Client: The target is an MBL fold metallo-hydrolase from Bacteroidota: MKIKSFVFNSFQENTFVVHDASGEAFIIDPGCSTPDEQKKLREYVVDNHLHPLAVVLTHGHIDHILGVPFCVNEWHVPVWIHPADGFLYRQAVAYAQIFGLTISSMPDPERMLDEGEVLRCGEECLEVLHVPGHSPGGIALYSRAGQVLFPGDILFSGSIGRSDLPGGDHQLLVDGIRRKLLVLPESTVVWPGHGPSTTIGEEKAGNPYL

The starting minibinder is: QEEEESEDEKEFRRRRKKEIKRLAKNLKKLLKEIKELAEEYIESGGDPEVLEELKDLVQFYVDIFAYYERLLEMMQ

The predicted pose of the binder on its target:
Amino acid sequence: MKIKSFVFNSFQENTFVVHDASGEAFIIDPGCSTPDEQKKLREYVVDNHLHPLAVVLTHGHIDHILGVPFCVNEWHVPVWIHPADGFLYRQAVAYAQIFGLTISSMPDPERMLDEGEVLRCGEECLEVLHVPGHSPGGIALYSRAGQVLFPGDILFSGSIGRSDLPGGDHQLLVDGIRRKLLVLPESTVVWPGHGPSTTIGEEKAGNPYL
Amino acid sequence: QEEEESEDEKEFRRRRKKEIKRLAKNLKKLLKEIKELAEEYIESGGDPEVLEELKDLVQFYVDIFAYYERLLEMMQ
């Protein structure tokens, strides 16, 4: 599994491109909001001869979806999201206007993701784990074979997601992380929505919120 | 903080500062709209449609304020 990360927008959001030797790719949480950021993402896809299959959203918060219209227009890919975050996704234009960001519309999601679904990209498989609490439709994407996790804003190095945003629930978030994420192999590398990578083992041992 | 900031981090900080100023201005506008809609509710004698609009606008303000707080925390 090849993972390319980008840091985009004022929230320093991590966007990921996940691919293998086949050139098939997922774009996870595209936060590119300026022409320069869009160009960086485009150049990586072109230079590596990638064929994006979908935009996969870990959740519907504005900083993780700013690049969705660009990706859909550029590569004609579907957008996949958990249905419980549909309300956040539908509000994206209003939020972006308040932030002074240039989004005029959002493409409709074409696939509603749910717990236990397996997303296939070349030889790579990502399993959907529904972990609400940061948002009601928050998901983590887990590859057992790749030993990686993309939890969005559920789990960070040394922290967890905020639960005071719309649809948040702190106890639900903590319980979900413990039941679904901390039980994963300790060597699993965590690629969060913000900040540096970590491992399940590190967070199990030392995360002060868990 | 005490460490040398990269050119990328300096650029993110500059962008964030501009957006914080814009959000503060827009939050002020939202508060004015909330006040006006609350006055309309009272003047209407409690029109339930106006109340629903007011609730939605208050929730929108709270949501935007949470993002504003997040940007402020990142500026430290």

Where do they meet?

Consultant: Two binder helices cover the target's Ser10–Phe11 loop, its Tyr95–Phe99 helix, and the area around its Asp63, Arg162 and Pro166. All structures here are models, and binding effects are predicted by scoring them, not measured. Each mutant is built on, and compared with, the best design so far, called the reference.

Client: What about p.Leu23Phe + p.Arg70Tyr? Binder Leu23 touches target Ile98 and Phe99; Arg70 touches target Phe11 and salt-bridges target Asp63.

Consultant: It ranks far worse. Phe23 keeps its partners, while Tyr70 turns to hydrogen-bond with target Asp153. The lost charge pair or the added bulk may be responsible.

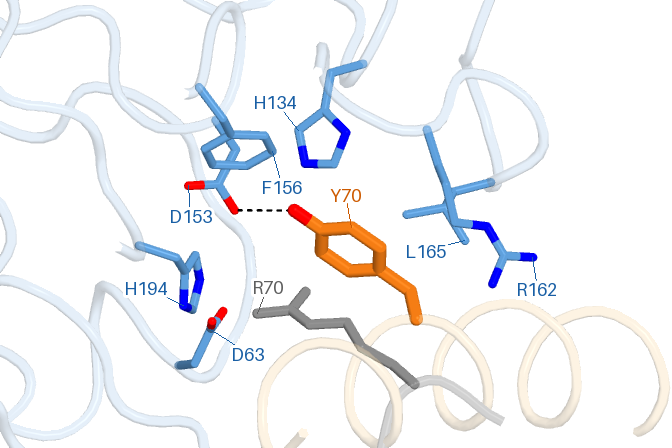
Mutation p.Arg70Tyr near target Asp63, Asp153 and Arg162, with the old side chain gray, the new orange and target residues blue. These views use one predicted model apiece and draw its polar contacts as dashes; the description keeps to bonds found in a majority of the models.

Client: And p.Asn26Ile + p.Arg70Ala + p.Leu71Val? Asn26 hydrogen-bonds to target Ile98's backbone; the other two touch target Phe11.

Consultant: Predicted binding is greatly reduced. No reliable pose emerges, so contacts cannot explain it.

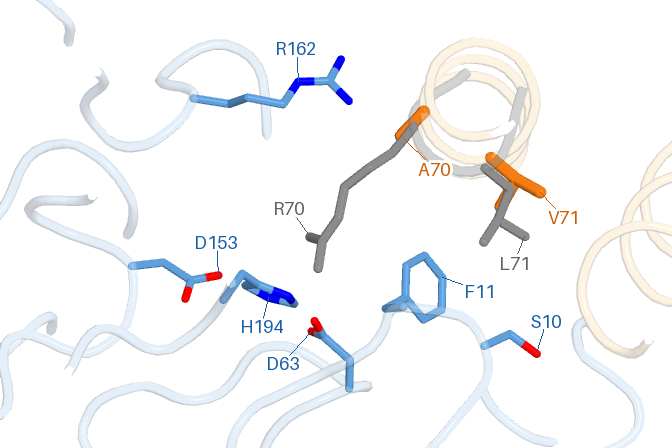
Mutations p.Arg70Ala + p.Leu71Val overlaid on the reference pose, near target Phe11 and Asp63.

Client: What of p.Phe12Leu + p.Ile64Met + p.Met74Lys? Phe12 and Met74 both meet target Gln12; Ile64 meets target Tyr95 and Ile98.

Consultant: It is far inferior by the score. The binder sits differently, with Met64 against target Phe156 and Ser159, while Leu12 and Lys74 lack steady partners. Lost nonpolar packing may undermine the original pose.

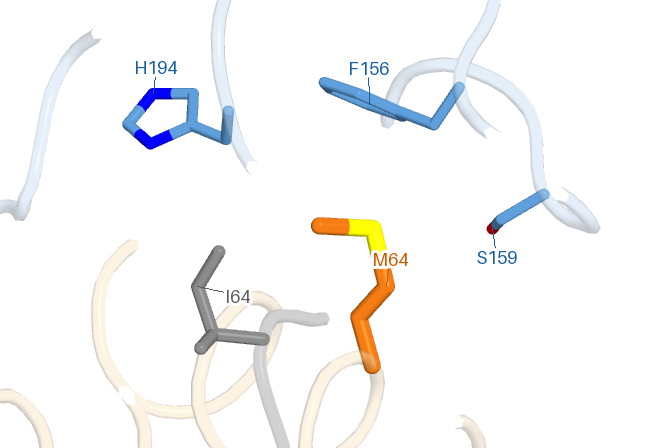
Mutation p.Ile64Met near target Phe156 and Ser159, with the old binder overlaid on the new pose.

Client: How about p.Gln59Asp + p.Asp63Ile? Gln59 has no steady partner; binder Asp63 hydrogen-bonds to target Tyr95 and touches Pro166.

Consultant: This is computed to be favorable and becomes the reference. Asp59 reaches target Pro166, and Ile63 lies against target Tyr95 and Pro166. Those rings plausibly prefer a nonpolar neighbor, though neither mutation is isolated.

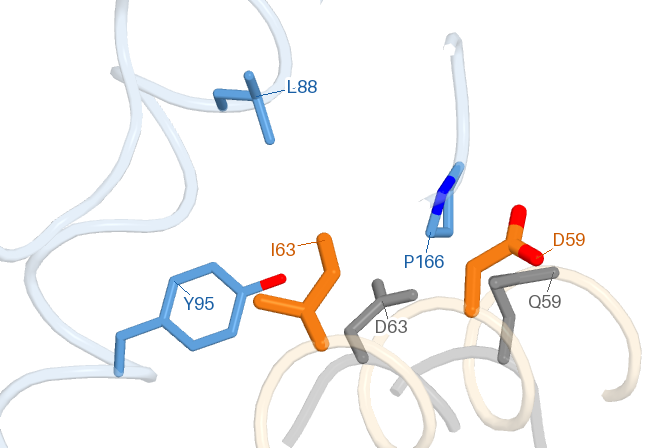
Mutations p.Gln59Asp + p.Asp63Ile near target Leu88, Tyr95 and Pro166.

Client: And p.Arg22Ile + p.Tyr67Lys + p.Met74Leu? Arg22 touches target Phe99 and Gly100; Tyr67 contacts target Phe11, Ile62 and Phe99 and hydrogen-bonds to Asp63; Met74 touches target Phe11 and Gln12.

Consultant: The combination is predicted to be harmful. Ile22 keeps its partners and Lys67 salt-bridges target Asp63, but Lys67 loses target Ile62 and Leu74 loses target Gln12. Thinner packing may outweigh the charge pair.

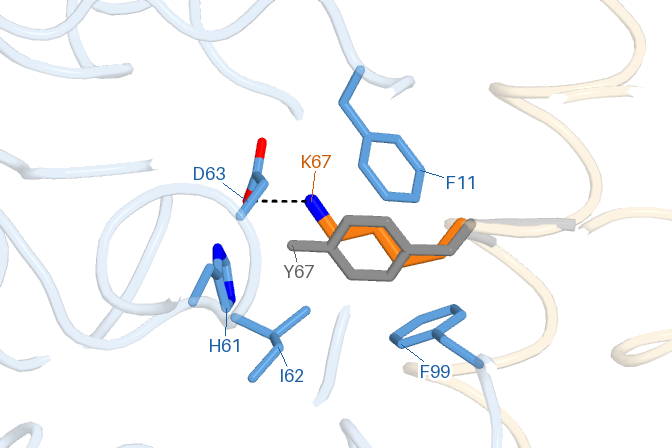
Mutation p.Tyr67Lys near target Phe11, Ile62 and Asp63.

Client: What about p.Ile63Met + p.Tyr67Lys + p.Met74Leu? Ile63 rests on target Tyr95 and Pro166, the others on target Phe11.

Consultant: It ranks worse. Met63 adds target His61 and Leu165, Lys67 pairs with target Asp63, and Leu74 loses target Gln12. The contacts offer no clear explanation.

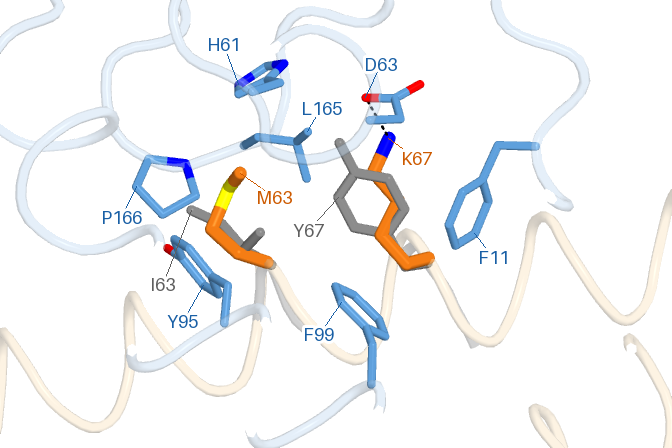
Mutations p.Ile63Met + p.Tyr67Lys near target Asp63, Tyr95 and Pro166.

Client: How does p.Phe60Ile + p.Tyr67Lys fare? Phe60 covers target Ala94, Tyr95 and Ile98; Tyr67 hydrogen-bonds to target Asp63.

Consultant: Predicted binding is sharply reduced. Lys67 forms its salt bridge, but Ile60 reaches only target Gln91 and Tyr95. That helix probably wants the broad aromatic ring.

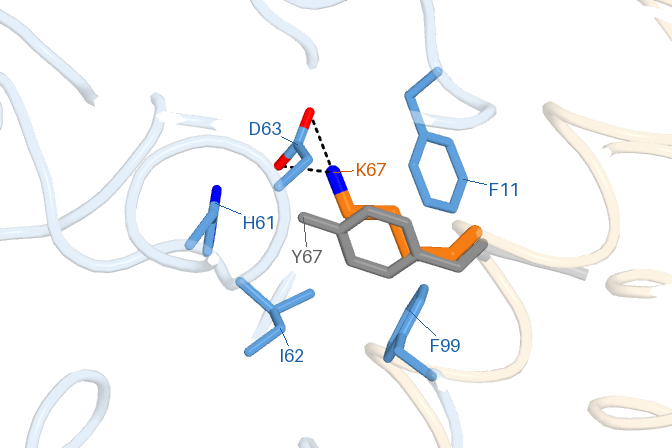
Mutation p.Tyr67Lys beside target Phe11, Asp63 and Phe99.

Client: And p.Glu19Ser + p.Arg22His + p.Ile64Leu? Glu19 hydrogen-bonds to target Ser10, Arg22 touches target Phe99 and Gly100, and Ile64 touches target Tyr95 and Ile98.

Consultant: This is computed to be unfavorable. Ser19 and His22 keep those contacts, but Leu64 loses target Tyr95 and binder Tyr67 leaves target Asp63, which may account for the cost.

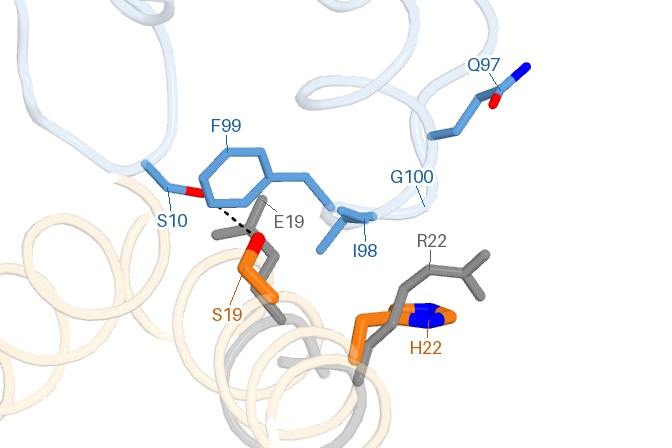
Mutations p.Glu19Ser + p.Arg22His near target Ser10, Phe99 and Gly100.

Client: What of p.Arg16Met + p.Leu23Tyr + p.Tyr67Lys? Arg16 hydrogen-bonds to target Ser10's backbone; Leu23 and Tyr67 share target Phe99.

Consultant: The mutant ranks far worse. Met16 lacks that hydrogen bond, Tyr23 trades target Ile98 for Phe11, and Lys67 pairs with target Asp63 but leaves Phe99. A large ring at binder position 23 may crowd the interface.

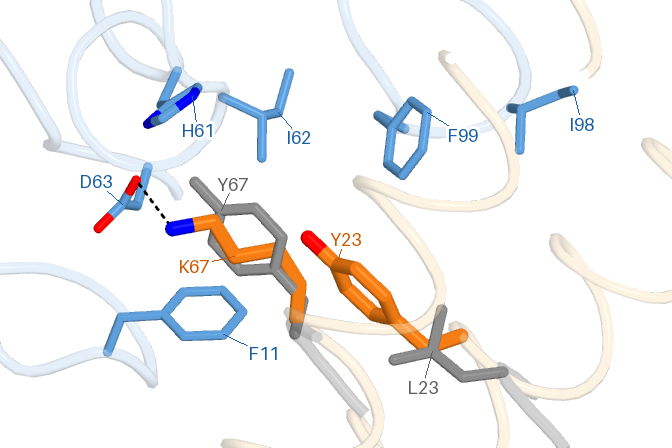
Mutations p.Leu23Tyr + p.Tyr67Lys near target Phe11, Asp63 and Phe99.

Client: And p.Glu5Leu + p.Tyr67Lys + p.Arg70Tyr? Glu5 has no steady partner; Tyr67 and Arg70 both engage target Phe11 and Asp63.

Consultant: It is predicted to be very harmful. Leu5 stays unengaged, Tyr70 touches only target Phe11, and Lys67 bridges target Asp63 but loses Ile62 and Phe99. Tyrosine may fit poorly at binder position 70.

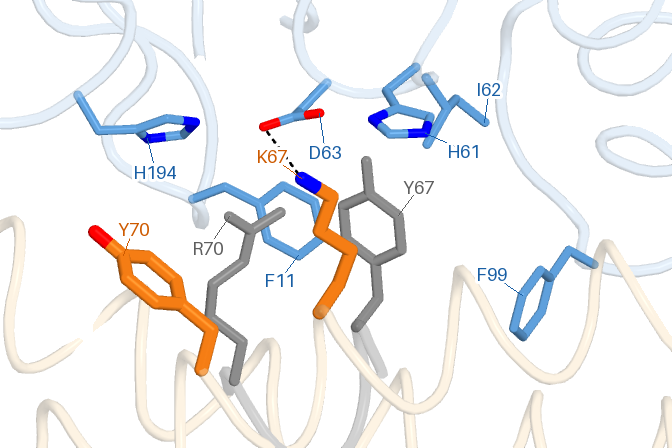
Mutations p.Tyr67Lys + p.Arg70Tyr near target Phe11, Asp63 and His194.

Client: How about p.Arg16Tyr + p.Phe60Pro + p.Arg70His? Their target partners include Ser10, Tyr95 and Asp63, respectively.

Consultant: By the score, it is much inferior. Tyr16 keeps the backbone hydrogen bond, but Pro60 retains only target Tyr95 and His70 just grazes target Phe11. Proline probably also disturbs the binder's helix.

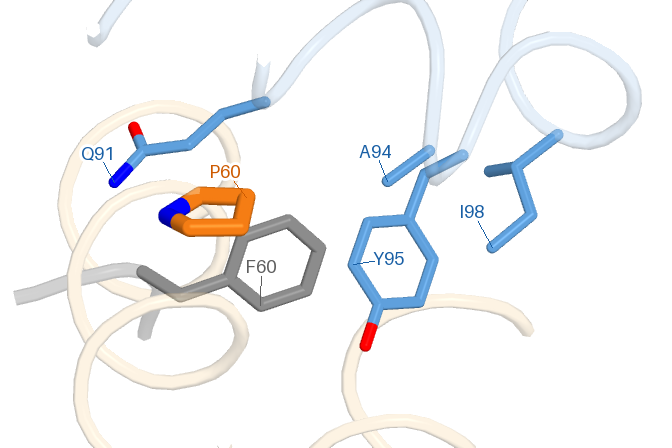
Mutation p.Phe60Pro near target Ala94, Tyr95 and Ile98.

Client: And p.Phe12Trp + p.Glu19Arg + p.Ile64Gln? Phe12 touches target Asn9, Glu19 target Ser10, and Ile64 target Tyr95 and Ile98.

Consultant: It is computed to be strongly unfavorable. The placement is too uncertain to read contacts, though polar glutamine may suit that greasy patch poorly.

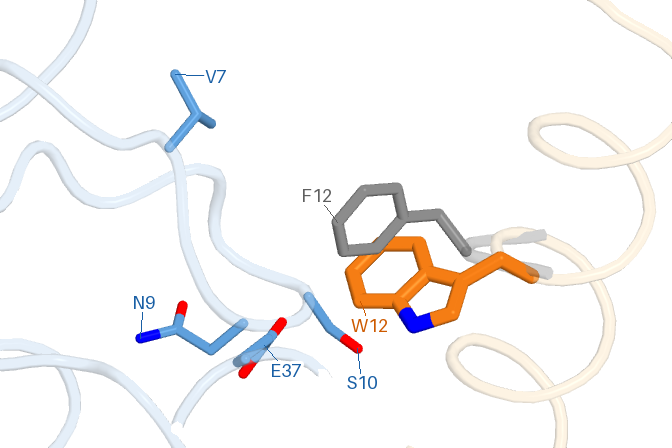
Mutation p.Phe12Trp overlaid on the reference pose, near target Val7 and Asn9.

Client: What about p.Leu23Ala + p.Tyr67Lys + p.Met74Leu? Leu23 lies on target Ile98 and Phe99; the others both contact target Phe11.

Consultant: Predicted binding is improved, and all three enter the reference. Ala23 makes a backbone-to-backbone hydrogen bond with target Ile98. Lys67 salt-bridges target Asp63 amid Phe11, His61, Ile62 and Phe99, and Leu74 keeps target Phe11 and Gln12. Since Lys67 and Leu74 also appear together in poorer mutants, small Ala23 may be what lets them settle in.

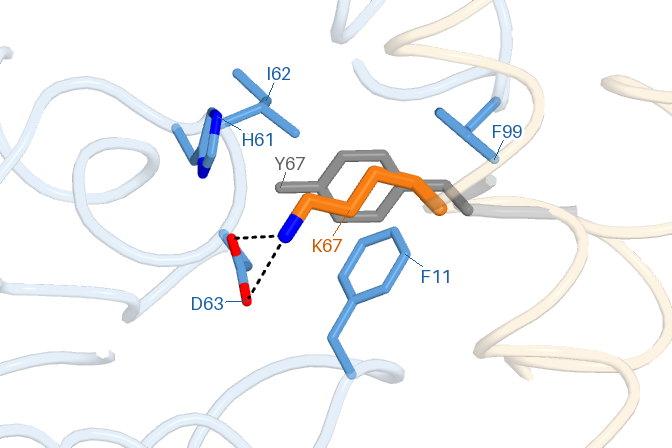
Mutation p.Tyr67Lys among target Phe11, His61, Ile62, Asp63 and Phe99.

Client: And p.Glu19Gln + p.Arg22Glu + p.Asn26Asp? Glu19 and Asn26 hydrogen-bond to target Ser10 and Ile98, respectively; Arg22 touches target Phe99 and Gly100.

Consultant: That ranks far worse. The pose shifts: Gln19 and Glu22 merely brush target Ser10, and Asp26 moves to target Phe99. The lost hydrogen bonds probably help position the first helix.

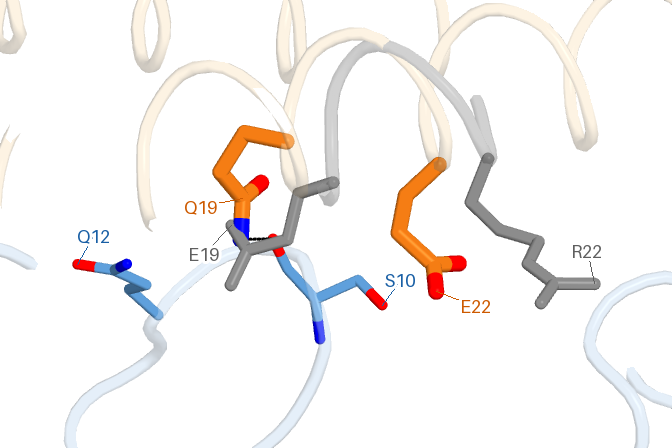
Mutations p.Glu19Gln + p.Arg22Glu near target Ser10 and Gln12, with the old binder overlaid on the new pose.

Client: What of p.Phe12Leu + p.Ile64Ala + p.Arg70Met? Phe12 touches target Asn9; Ile64 touches target Tyr95, Ile98 and Phe99; Arg70 now only grazes target Phe11, Gln12 and His194.

Consultant: It is superior by the score and becomes the reference. Leu12 meets target Ser10 and Gln12, Ala64 keeps target Tyr95 and Ile98, and Met70 rests against target Phe11 and His194. With Lys67 serving target Asp63, position 70 may be free to turn nonpolar, and alanine may allow a closer fit. Their contributions cannot be separated.

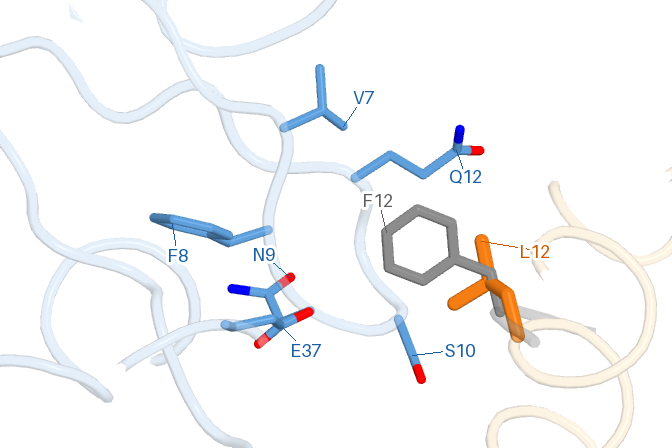
Mutation p.Phe12Leu near target Asn9, Ser10 and Gln12.

Client: And p.Leu27Ala + p.Phe60Gln + p.Leu74Arg? Leu27 and Phe60 share target Ile98; Leu74 touches target Phe11.

Consultant: These are predicted to be very harmful. No dependable pose results; stripping nonpolar surface is a plausible cause.

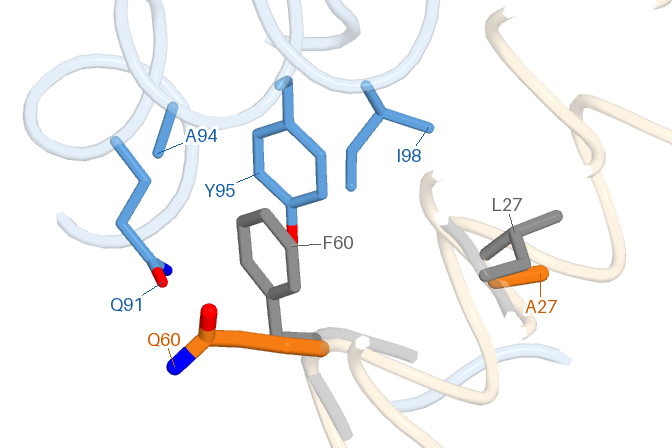
Mutations p.Leu27Ala + p.Phe60Gln overlaid on the reference pose, near target Tyr95 and Ile98.

Client: How about p.Ile63Val + p.Leu71Phe? Ile63 contacts target Leu88, Tyr95 and Pro166; Leu71 contacts target Ser10, Phe11 and Phe99.

Consultant: Predicted binding is reduced. Phe71 keeps its partners, but the shorter Val63 misses target Leu88, and binder Arg16 releases target Ser10. Either loss could matter.

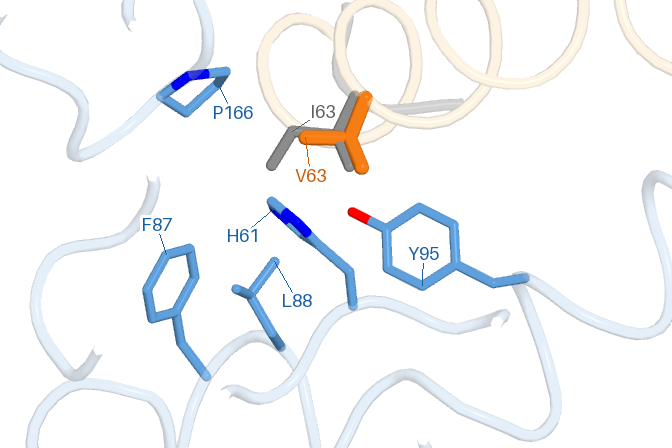
Mutation p.Ile63Val near target Leu88, Tyr95 and Pro166.

Client: And p.Leu27Asp + p.Phe60Leu + p.Glu69Leu? Leu27 and Phe60 touch target Ile98; Glu69 salt-bridges target Arg162.

Consultant: It ranks far worse, with no trustworthy placement. A charge beside target Ile98, the missing ring or the missing salt bridge could each contribute.

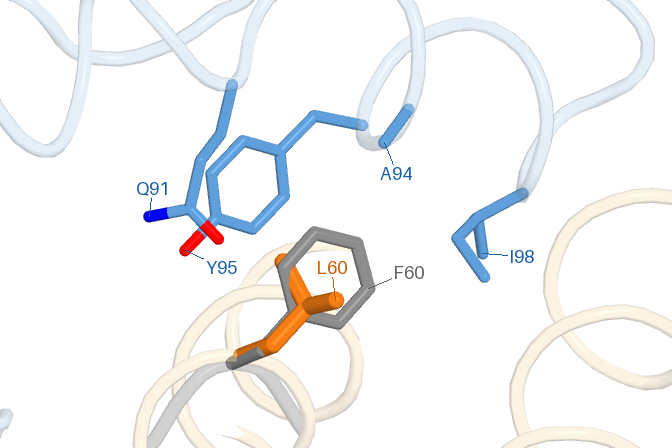
Mutation p.Phe60Leu overlaid on the reference pose, near target Ala94, Tyr95 and Ile98.

Client: Which design is best overall?

Consultant: The one carrying p.Phe12Leu + p.Leu23Ala + p.Gln59Asp + p.Asp63Ile + p.Ile64Ala + p.Tyr67Lys + p.Arg70Met + p.Met74Leu. It ranks far better than the start, with a confidently predicted interface: QEEEESEDEKELRRRRKKEIKRAAKNLKKLLKEIKELAEEYIESGGDPEVLEELKDLVDFYVIAFAKYEMLLELMQ

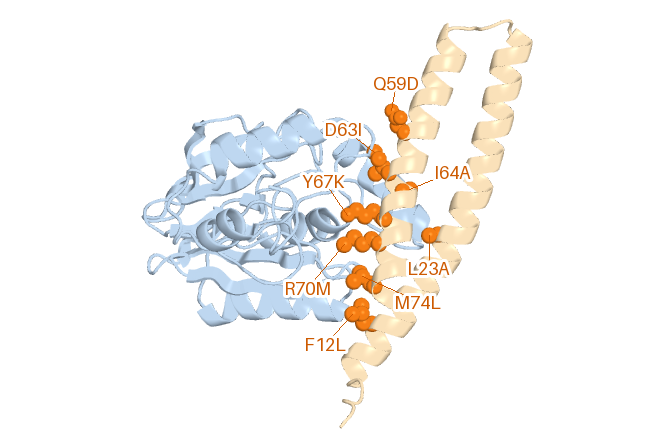
The final complex, with the target pale blue, the binder pale orange and side chains that differ from the start as orange spheres.

Client: So what does this target want?

Consultant: The predictions favor nonpolar cover for two patches: binder Phe60 and Ile63 around target Tyr95, and binder Met70, Leu71 and Leu74 around target Phe11. They favor small alanines at binder positions 23 and 64, against target Ile98. Binder Lys67 pairs with target Asp63, though it ranks well only alongside Ala23, and binder Glu69 pairs with target Arg162. Binder Arg16 and Glu19 supply hydrogen bonds to target Ser10, and Asn26 to target Ile98's backbone.

Because the mutations come in groups, individual preferences are inferences. Still, the predictions favor avoiding aromatic rings at binder positions 23 and 70, replacements for Phe60, loss of the first helix's hydrogen bonds, and charges at binder positions 27 and 74.